# Reading the interface between a minibinder and AroM

The surface this binder covers on the bacterial protein AroM includes an exposed β-strand, the face of a neighbouring helix, and a cluster of loops rich in hydrophobic side chains. The 73-residue minibinder pairs its first strand with the target's strand and lays its second helix across the helix and loops.

Target sequence: MLDNQGYDVILLMSTAPIKGLTARNAILLEPMRIIPPLVASIVDGHQVGVIVPIEELMDNQEAKWHVLEKVPLYALANPFWDSEAKLIAAGKELLERGADVLILDCLGFHQHHRDLLQKALDVPVLLSNVLMARLASELLM

Starting binder sequence: KLLIIFNPFGDDEDGFEFEIDPEDLTVEAASPQSKEVAEEVRKYIEDNPDADPVDILLAFVQRFAKKIFDKRQ

Modelled complex:
């Protein structure tokens, strides 16, 4: 146990358990526990398309989004290596398969990527990292 | 104070820890491997005095995420 127990908010971007930290006075923000229910509460009943940055993260997607009524559709596009054209093509593929809302699910996606997709495809787009940043900012008073 | 723990793949060597004081925007590495990224973010804050706390967090997340994903290529 460290003596850094003065945190107001702990933002966890990991699936590893947090040992030795106290949550008694801190709010723990865990995206894996927050984002799927949040998305479900606003878009359940819609066909969600999720853009995942690398194939290795696909193995966790079923468990992550199981709260959704409809199983999401998935496509690969990486904000660090792939072109803007590939990102738009991935989003278009999801829409052609029936998605009516997109989620960019990588720490590296930026509002620019959302704007590109909304302009090209005229579809609602959510950024999981921006949602988490907004929650953390709101809780830091 | 905000503690940020980034470990998107569960690997200890890819994990980073940072402390941010939202009132004065000071950034400290909370682990040895995080020192370089903390310096980059502090420079970002110096170069962007109009950035709000969300902009800073996102800039930090994006720089850090790039380093992790580059290792996975």
């Amino acid at each position: 146990m460290l003596d850094n127990q003065g945190y107001d908010v702990i933002l966890l971007m990991s699936t590893a358990p947090i040992k030795g930290l106290t949550a008694r006075n801190a709010i723990l923000l865990e995206p894996m526990r927050i984002i799927p229910p949040l998305v479900a509460s606003i878009v359940d009943g819609h066909q969600v398309g999720v853009i995942v940055p690398i194939e290795e993260l696909m193995d966790n997607q079923e468990a992550k989004w199981h709260v959704l009524e409809k199983v999401p559709l998935y496509a690969l596009a990486n904000p660090f290596w792939d072109s803007e054209a590939k990102l738009i093509a991935a989003g278009k593929e999801l829409l052609e398969r029936g998605a009516d809302v997109l989620i960019l699910d990588c720490l590296g996606f930026h509002q620019h990527h959302r704007d590109l997709l909304q302009k090209a495809l005229d579809v609602p787009v959510l950024l999981s990292n921006v949602l988490m940043a907004r929650l953390a900012s709101e809780l830091l008073m | 104070k905000l503690l940020i723990i980034f470990n998107p793949f569960g690997d200890d060597e890819d994990g980073f820890e940072f402390e941010i004081d939202p009132e004065d925007l000071t950034v400290e590495a909370a682990s040895p491997q995080s020192k370089e990224v903390a310096e980059e973010v502090r420079k970002y804050i110096e170069d962007n005095p109009d950035a709000d706390p969300v902009d800073i967090l996102l800039a930090f997340v994006q720089r850090f995420a790039k380093k992790i994903f580059d290792k996975r290529q």

All structures and binding outcomes here come from computational prediction, not measurement. Each variant is made from and compared with the baseline, the best design so far, and its substitutions carry forward only if predicted binding is stronger.

## The paired strand and the helix ends

Q: What happens with alanine in place of Leu3 and arginine in place of Phe69?

A: Predicted binding is about the same. Ala3 keeps the strand's backbone hydrogen bonds and still touches target Tyr7 and Ile10. On the second helix, Phe69 meets target Pro53, Ile54, Phe80, Trp81 and Cys106, whereas arginine retains only Phe80. The contacts do not explain why this loss is tolerated.

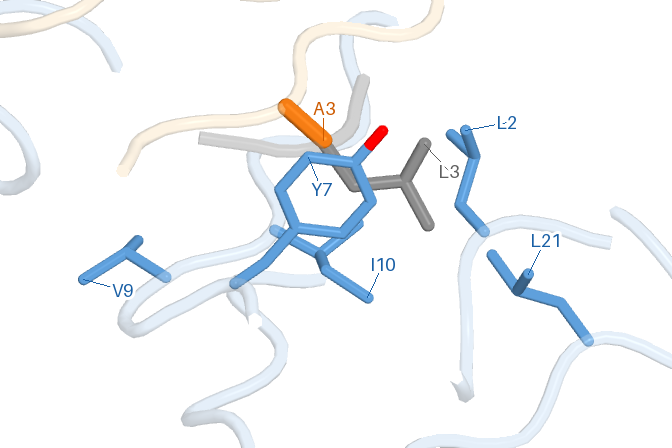
Alanine in place of Leu3 near target Tyr7 and Ile10, with the old side chain gray, the new one orange and target residues blue. Throughout, dashed lines are the polar contacts of just the one model drawn; the text counts only contacts that most of the models share.

Q: How does the binder fare with proline in place of Leu2 and tyrosine in place of Phe6?

A: There is little change in predicted binding, although the pose shifts. Pro2 lies against target Tyr7, leaving target Val9 and Leu140 to binder Leu3. Position 6 trades packing against target Met13 for Leu2 and Leu21, and forms backbone bonds with Leu11 and Met13. The strand appears to slide into a comparable pairing.

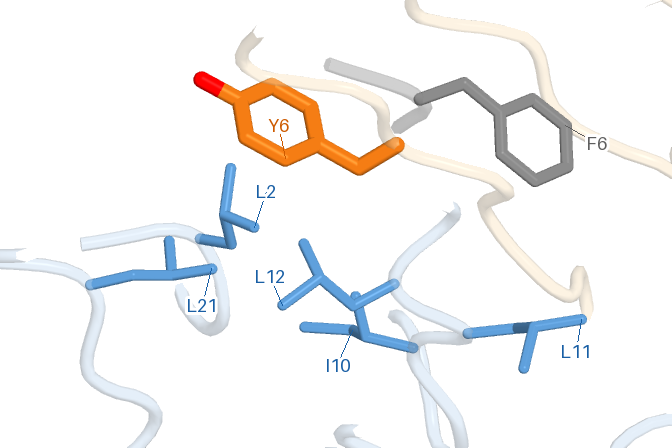
Tyrosine in place of Phe6, with the old binder laid onto the new pose, near target Leu2, Leu11 and Leu21.

Q: What does asparagine in place of Ile5 do?

A: It leaves predicted binding essentially unchanged. The polar side chain loses target Leu21 but still touches Leu12, and the backbone bonds to target Leu11 and Met13 persist. Those bonds may matter more here than the side chain.

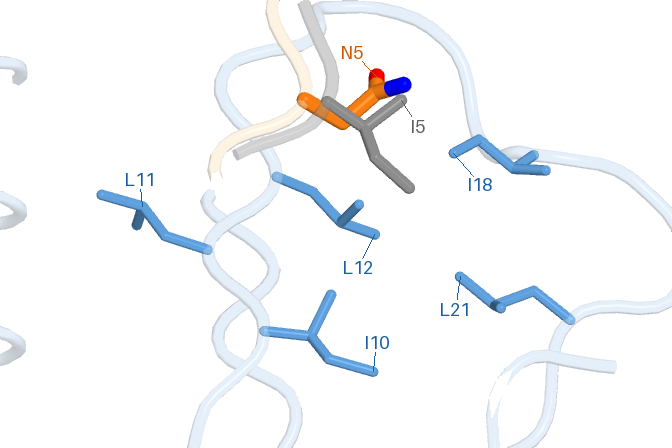
Asparagine in place of Ile5, beside target Leu11, Leu12 and Leu21.

Q: What follows from threonine in place of Val54 and methionine in place of Phe69?

A: Predicted binding stays level. Threonine, shaped like valine, remains against target Ala133 and Arg134 and adds a hydrogen bond to Ser137. Met69 holds target Phe80 and Trp81 but loses the ring's other partners. The two effects could be small or could cancel.

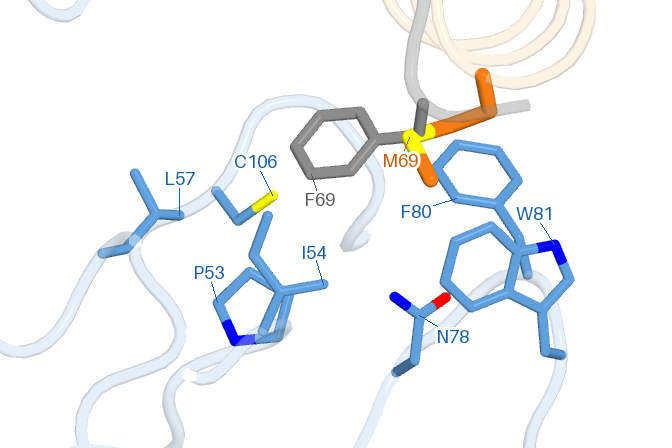
Methionine in place of Phe69, among target Pro53, Ile54, Phe80 and Trp81.

Q: What about histidine in place of Gln73, at the binder's C-terminus?

A: The variant is predicted to bind much like the baseline. Histidine rests against target Trp81 as glutamine does, but without the hydrogen bond, suggesting that this bond contributes little.

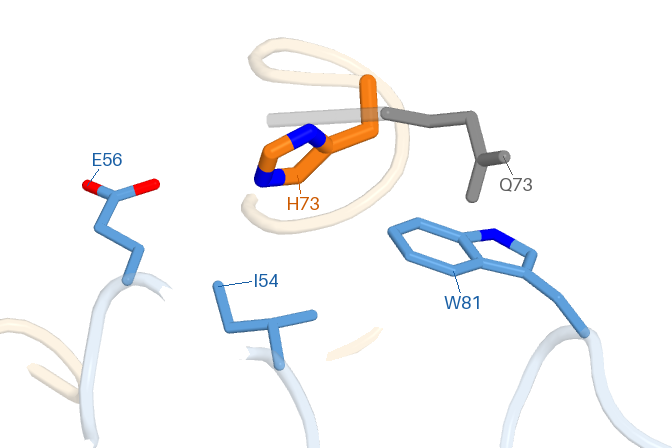
Histidine in place of Gln73, near target Ile54, Glu56 and Trp81.

## The second helix and the target's loops

Q: What is the effect of methionine in place of Val61?

A: Predicted binding is stronger, and this variant replaces the starting design as the baseline. From the middle of the helix, valine reaches only target Leu107, while methionine also reaches Met13, Asn129 and Ala133. Its longer, flexible, nonpolar side chain probably fills space that valine leaves open.

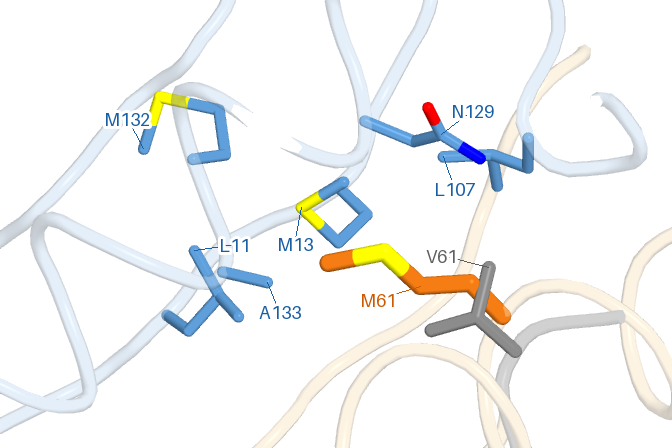
Methionine in place of Val61, among target Met13, Leu107, Asn129 and Ala133.

Q: How does histidine in place of Gln62 compare?

A: It strengthens predicted binding, so His62 joins Met61 in the baseline. Both glutamine and histidine lie against target Gly108 and His110 and hydrogen-bond to the backbone of Phe109. Histidine actually loses a hydrogen bond to target His110 in this model, so the contacts do not explain the gain. The rigid ring may simply fit this loop better.

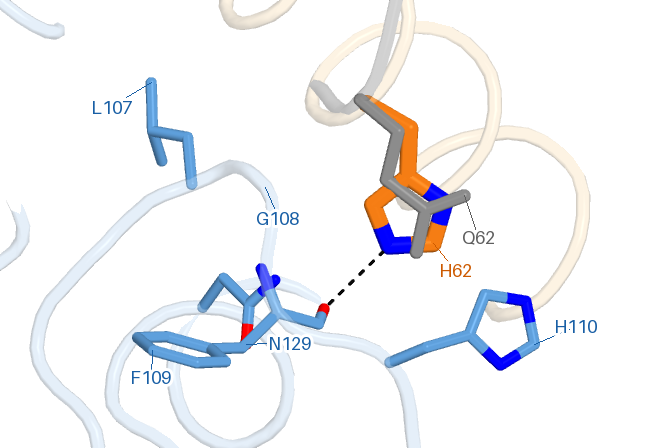
Histidine in place of Gln62, beside target Gly108, Phe109 and His110.

Q: What happens with leucine in place of Phe69?

A: Predicted binding hardly moves, and Phe69 stays. Leucine gives up target Cys106 but still covers Pro53, Ile54, Phe80 and Trp81. This hydrophobic patch does not seem to require an aromatic partner.

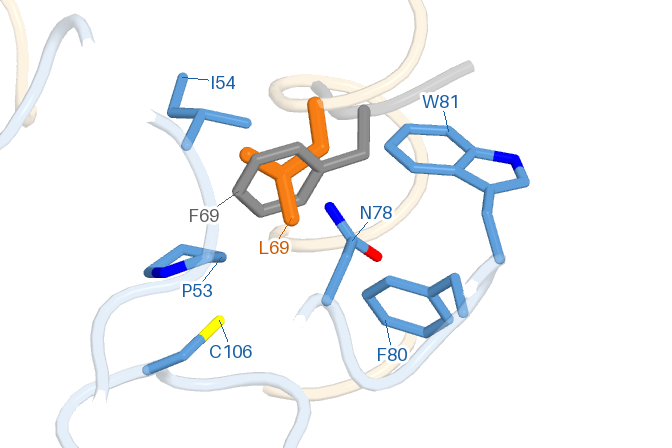
Leucine in place of Phe69, among target Pro53, Ile54, Phe80, Trp81 and Cys106.

Q: And with tryptophan in place of Ala65?

A: Predicted binding is weaker. Tryptophan keeps alanine's contacts with target Phe80 and Leu107 and adds Cys106. Since even a methyl group reaches the target here, the bulky ring probably crowds the interface despite the added contact.

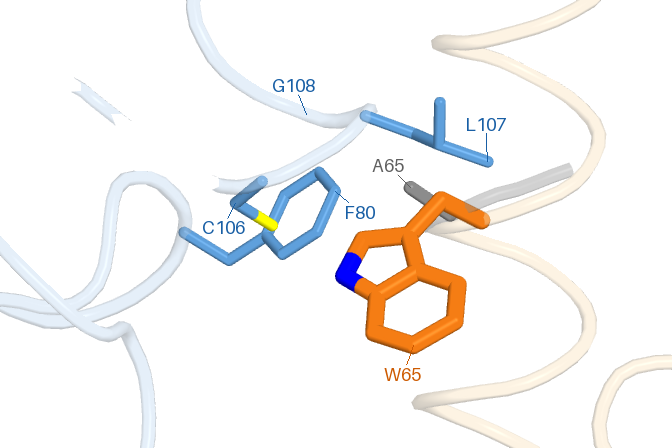
Tryptophan in place of Ala65, near target Phe80, Cys106 and Leu107.

## Across the helices and the first strand

Q: What does glutamine in place of Lys43, on the first helix, do?

A: No real difference appears in predicted binding. Neither residue makes a lasting contact with the target, so removing this positive charge presumably matters little to the interface.

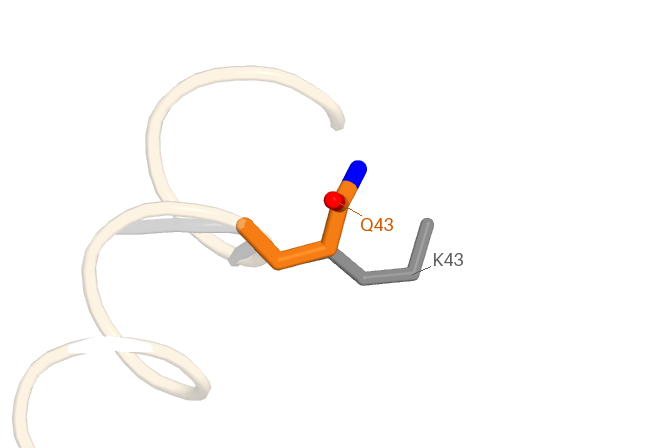
Glutamine in place of Lys43, with no target residue close enough to be drawn.

Q: How does methionine in place of Leu3 fare?

A: Predicted binding is similar to the baseline's. Methionine loses target Leu2 but keeps Tyr7 and Ile10, along with the backbone bonds to Val9 and Leu11. As with alanine, the strand pairing survives a different side chain.

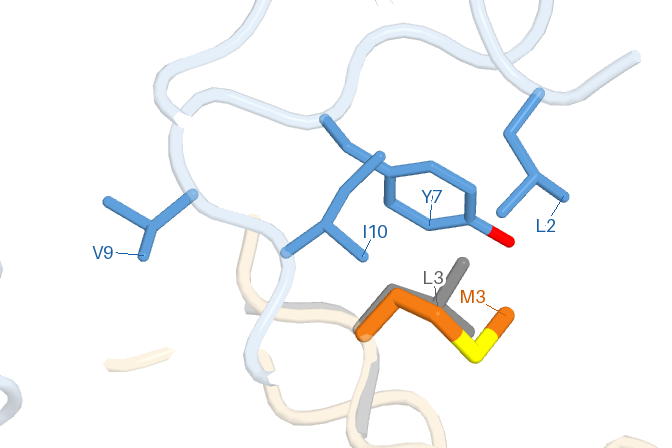
Methionine in place of Leu3, near target Leu2, Tyr7 and Ile10.

Q: What comes of arginine in place of Lys1 and asparagine in place of His62?

A: The pair weakens predicted binding. At the N-terminus, arginine reproduces lysine's contacts with target Tyr7, Asp8 and Val9. Asn62 hydrogen-bonds to the target backbone at Leu107 and Phe109 but no longer lies against Gly108 and His110. Lost packing by the smaller side chain is the likelier cause, though neither substitution is tested alone.

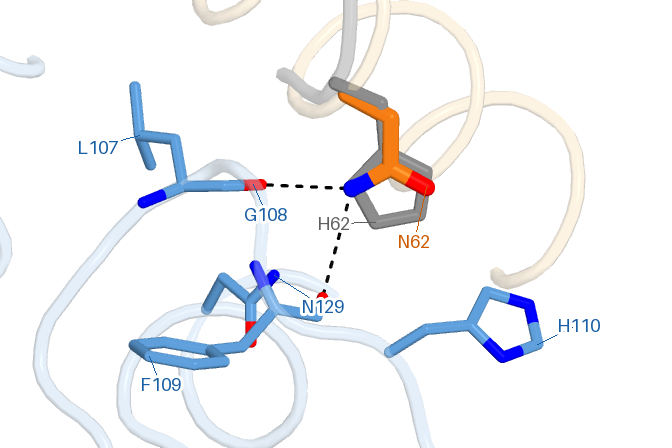
Asparagine in place of His62, beside target Leu107, Gly108, Phe109 and His110.

Q: What about phenylalanine in place of both Leu3 and Leu58?

A: Predicted binding is far weaker. Phe3 keeps its backbone bonds but loses target Ile10. On the second helix, Phe58 keeps target Asn129 and Val130 but loses Ala133. Binder His62 also leaves target Gly108, Phe109 and His110 for Phe80. The added bulk may unseat the helix, but either ring could be responsible.

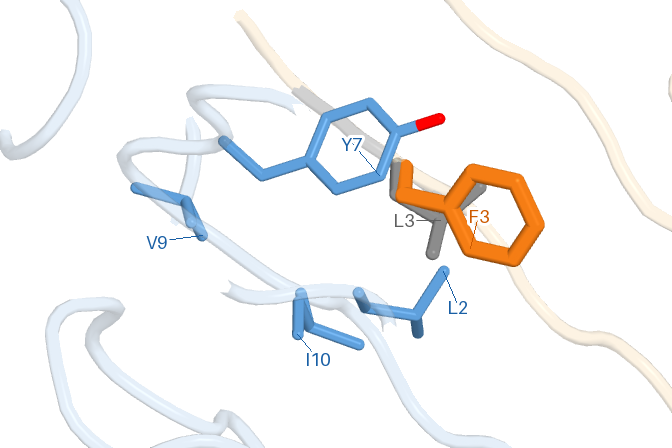
Phenylalanine in place of Leu3, near target Leu2, Tyr7, Val9 and Ile10.

## The binder's loop and the adjoining helix and strand

Q: What happens with methionine in place of Pro8 and threonine in place of Gly15?

A: Stronger predicted binding makes this variant the baseline, with both loop substitutions. Met8 keeps the backbone hydrogen bond to target Thr15 and adds nonpolar contact with target Leu57, while binder Asn7 gains a backbone bond to target Thr15. Binder position 15 has no stable target contact before or after. Replacing proline and glycine can also reshape a loop, so either substitution may contribute.

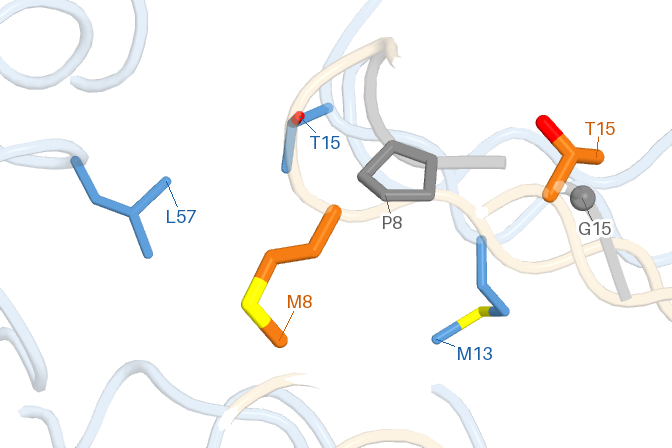
Methionine in place of Pro8 and threonine in place of Gly15, with target Met13, Thr15 and Leu57.

Q: What is the effect of glutamine in place of Met61 and leucine in place of Ala65?

A: Binding is predicted to be much weaker. Gln61 hydrogen-bonds to target Asn129 and the Leu107 backbone but loses Met13 and Ala133. Leu65 touches target Phe80 and Leu107, just as alanine does. Burying a polar amide may be costly, and leucine may crowd position 65, but this variant cannot separate the two.

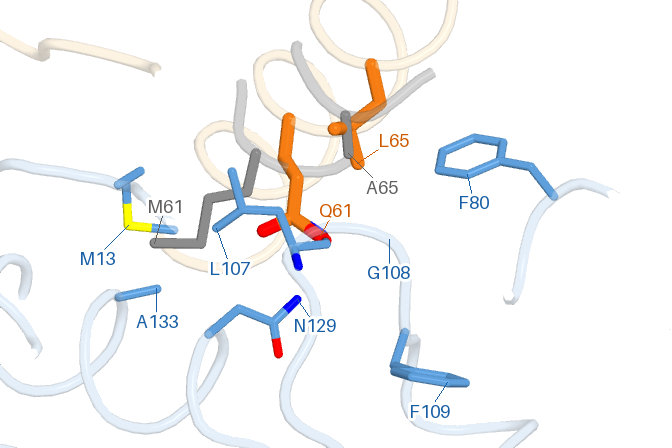
Glutamine in place of Met61 and leucine in place of Ala65, among target Met13, Phe80, Leu107 and Asn129.

Q: How does arginine in place of Met8 compare?

A: Predicted binding is weaker. Arginine only grazes target Thr15 and Ile54, losing methionine's backbone bond to Thr15 and its contact with target Leu57. Binder Phe9 also parts from target Ile54. A charged side chain seems poorly suited to this largely nonpolar spot.

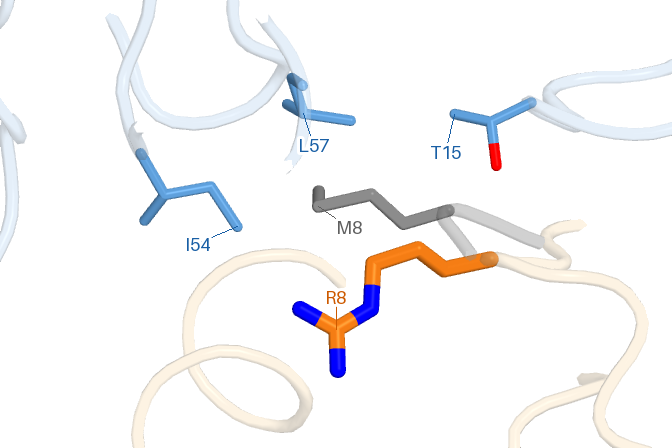
Arginine in place of Met8, near target Thr15, Ile54 and Leu57.

Q: What follows from leucine in place of Pro53 and isoleucine in place of Leu57?

A: Together they give stronger predicted binding, and both enter the baseline. At the start of the second helix, Leu53 keeps target Ser137 and extends to Leu140. Ile57 keeps target Ala133 but loses Ala136 and Ser137. Binder Met8 also loses target Leu57, and Met61 loses target Ala133. The new hydrophobic contact may outweigh these losses, though neither substitution can be credited alone.

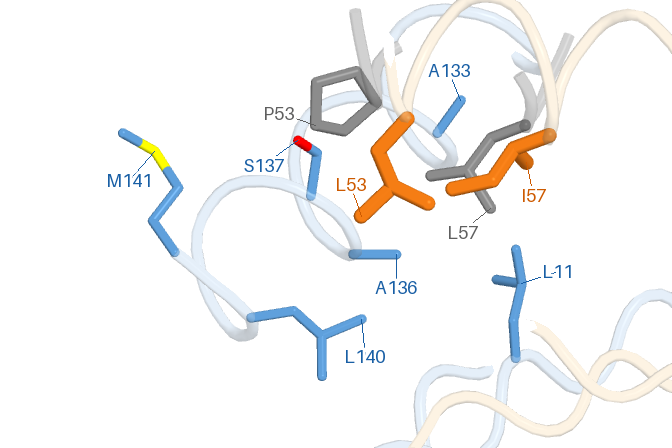
Leucine in place of Pro53 and isoleucine in place of Leu57, along target Ala133, Ala136, Ser137 and Leu140.

Q: What do leucine in place of Ile4 and phenylalanine in place of Ile5 do?

A: Predicted binding holds about steady, so the baseline stands. Position 4 still touches target Leu11. Position 5 still meets target Leu12 and Ile18 and keeps its backbone bonds, with the larger ring finding no new partner.

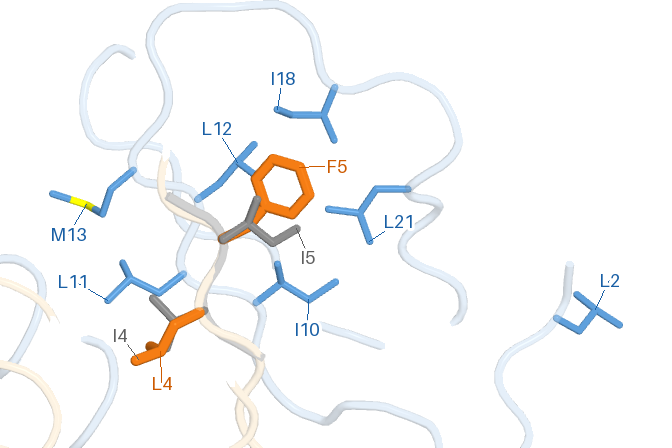
Leucine in place of Ile4 and phenylalanine in place of Ile5, beside target Leu11, Leu12, Met13 and Ile18.

## The whole interface

The best design of the series carries Met8, Thr15, Leu53, Ile57, Met61 and His62. Its predicted binding is far stronger than the starting design's, and its interface is modelled with confidence.

Best binder sequence: KLLIIFNMFGDDEDTFEFEIDPEDLTVEAASPQSKEVAEEVRKYIEDNPDADLVDIILAFMHRFAKKIFDKRQ

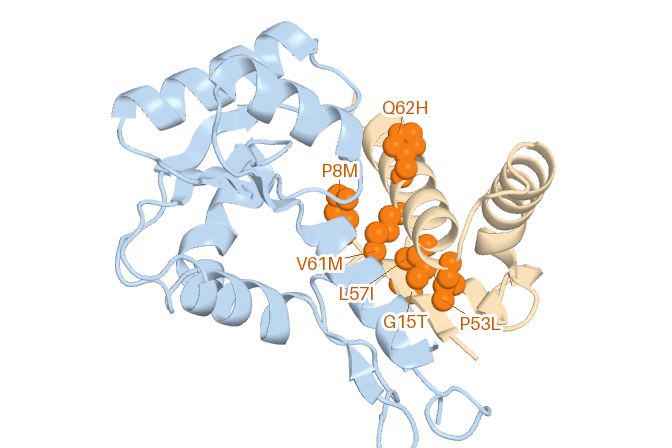
The whole final complex, with the target pale blue, the binder pale orange and side chains that differ from the start as orange spheres.

The predictions favor a binder whose first strand pairs, backbone to backbone, with the target from Asp8 to Thr15. Side chains on that binder strand are fairly interchangeable. In the following loop, methionine at position 8 is favored alongside Thr15, and arginine at 8 is best avoided.

The middle of the second helix is more selective. The predictions favor a long nonpolar side chain at 61, reaching target Met13 and Leu107; histidine at 62, against target Gly108 and His110; and a small residue at 65, facing target Phe80 and Leu107. Binder Leu53 and Ile57 are favored as a pair along the target helix, while position 69 accepts varied side chains despite its broad contacts.

The predictions argue against tryptophan at 65, and against the pairs Gln61 with Leu65, Phe3 with Phe58, and Arg1 with Asn62. On this surface, close packing by side chains of suitable size appears to count for more than extra bulk or extra side-chain hydrogen bonds.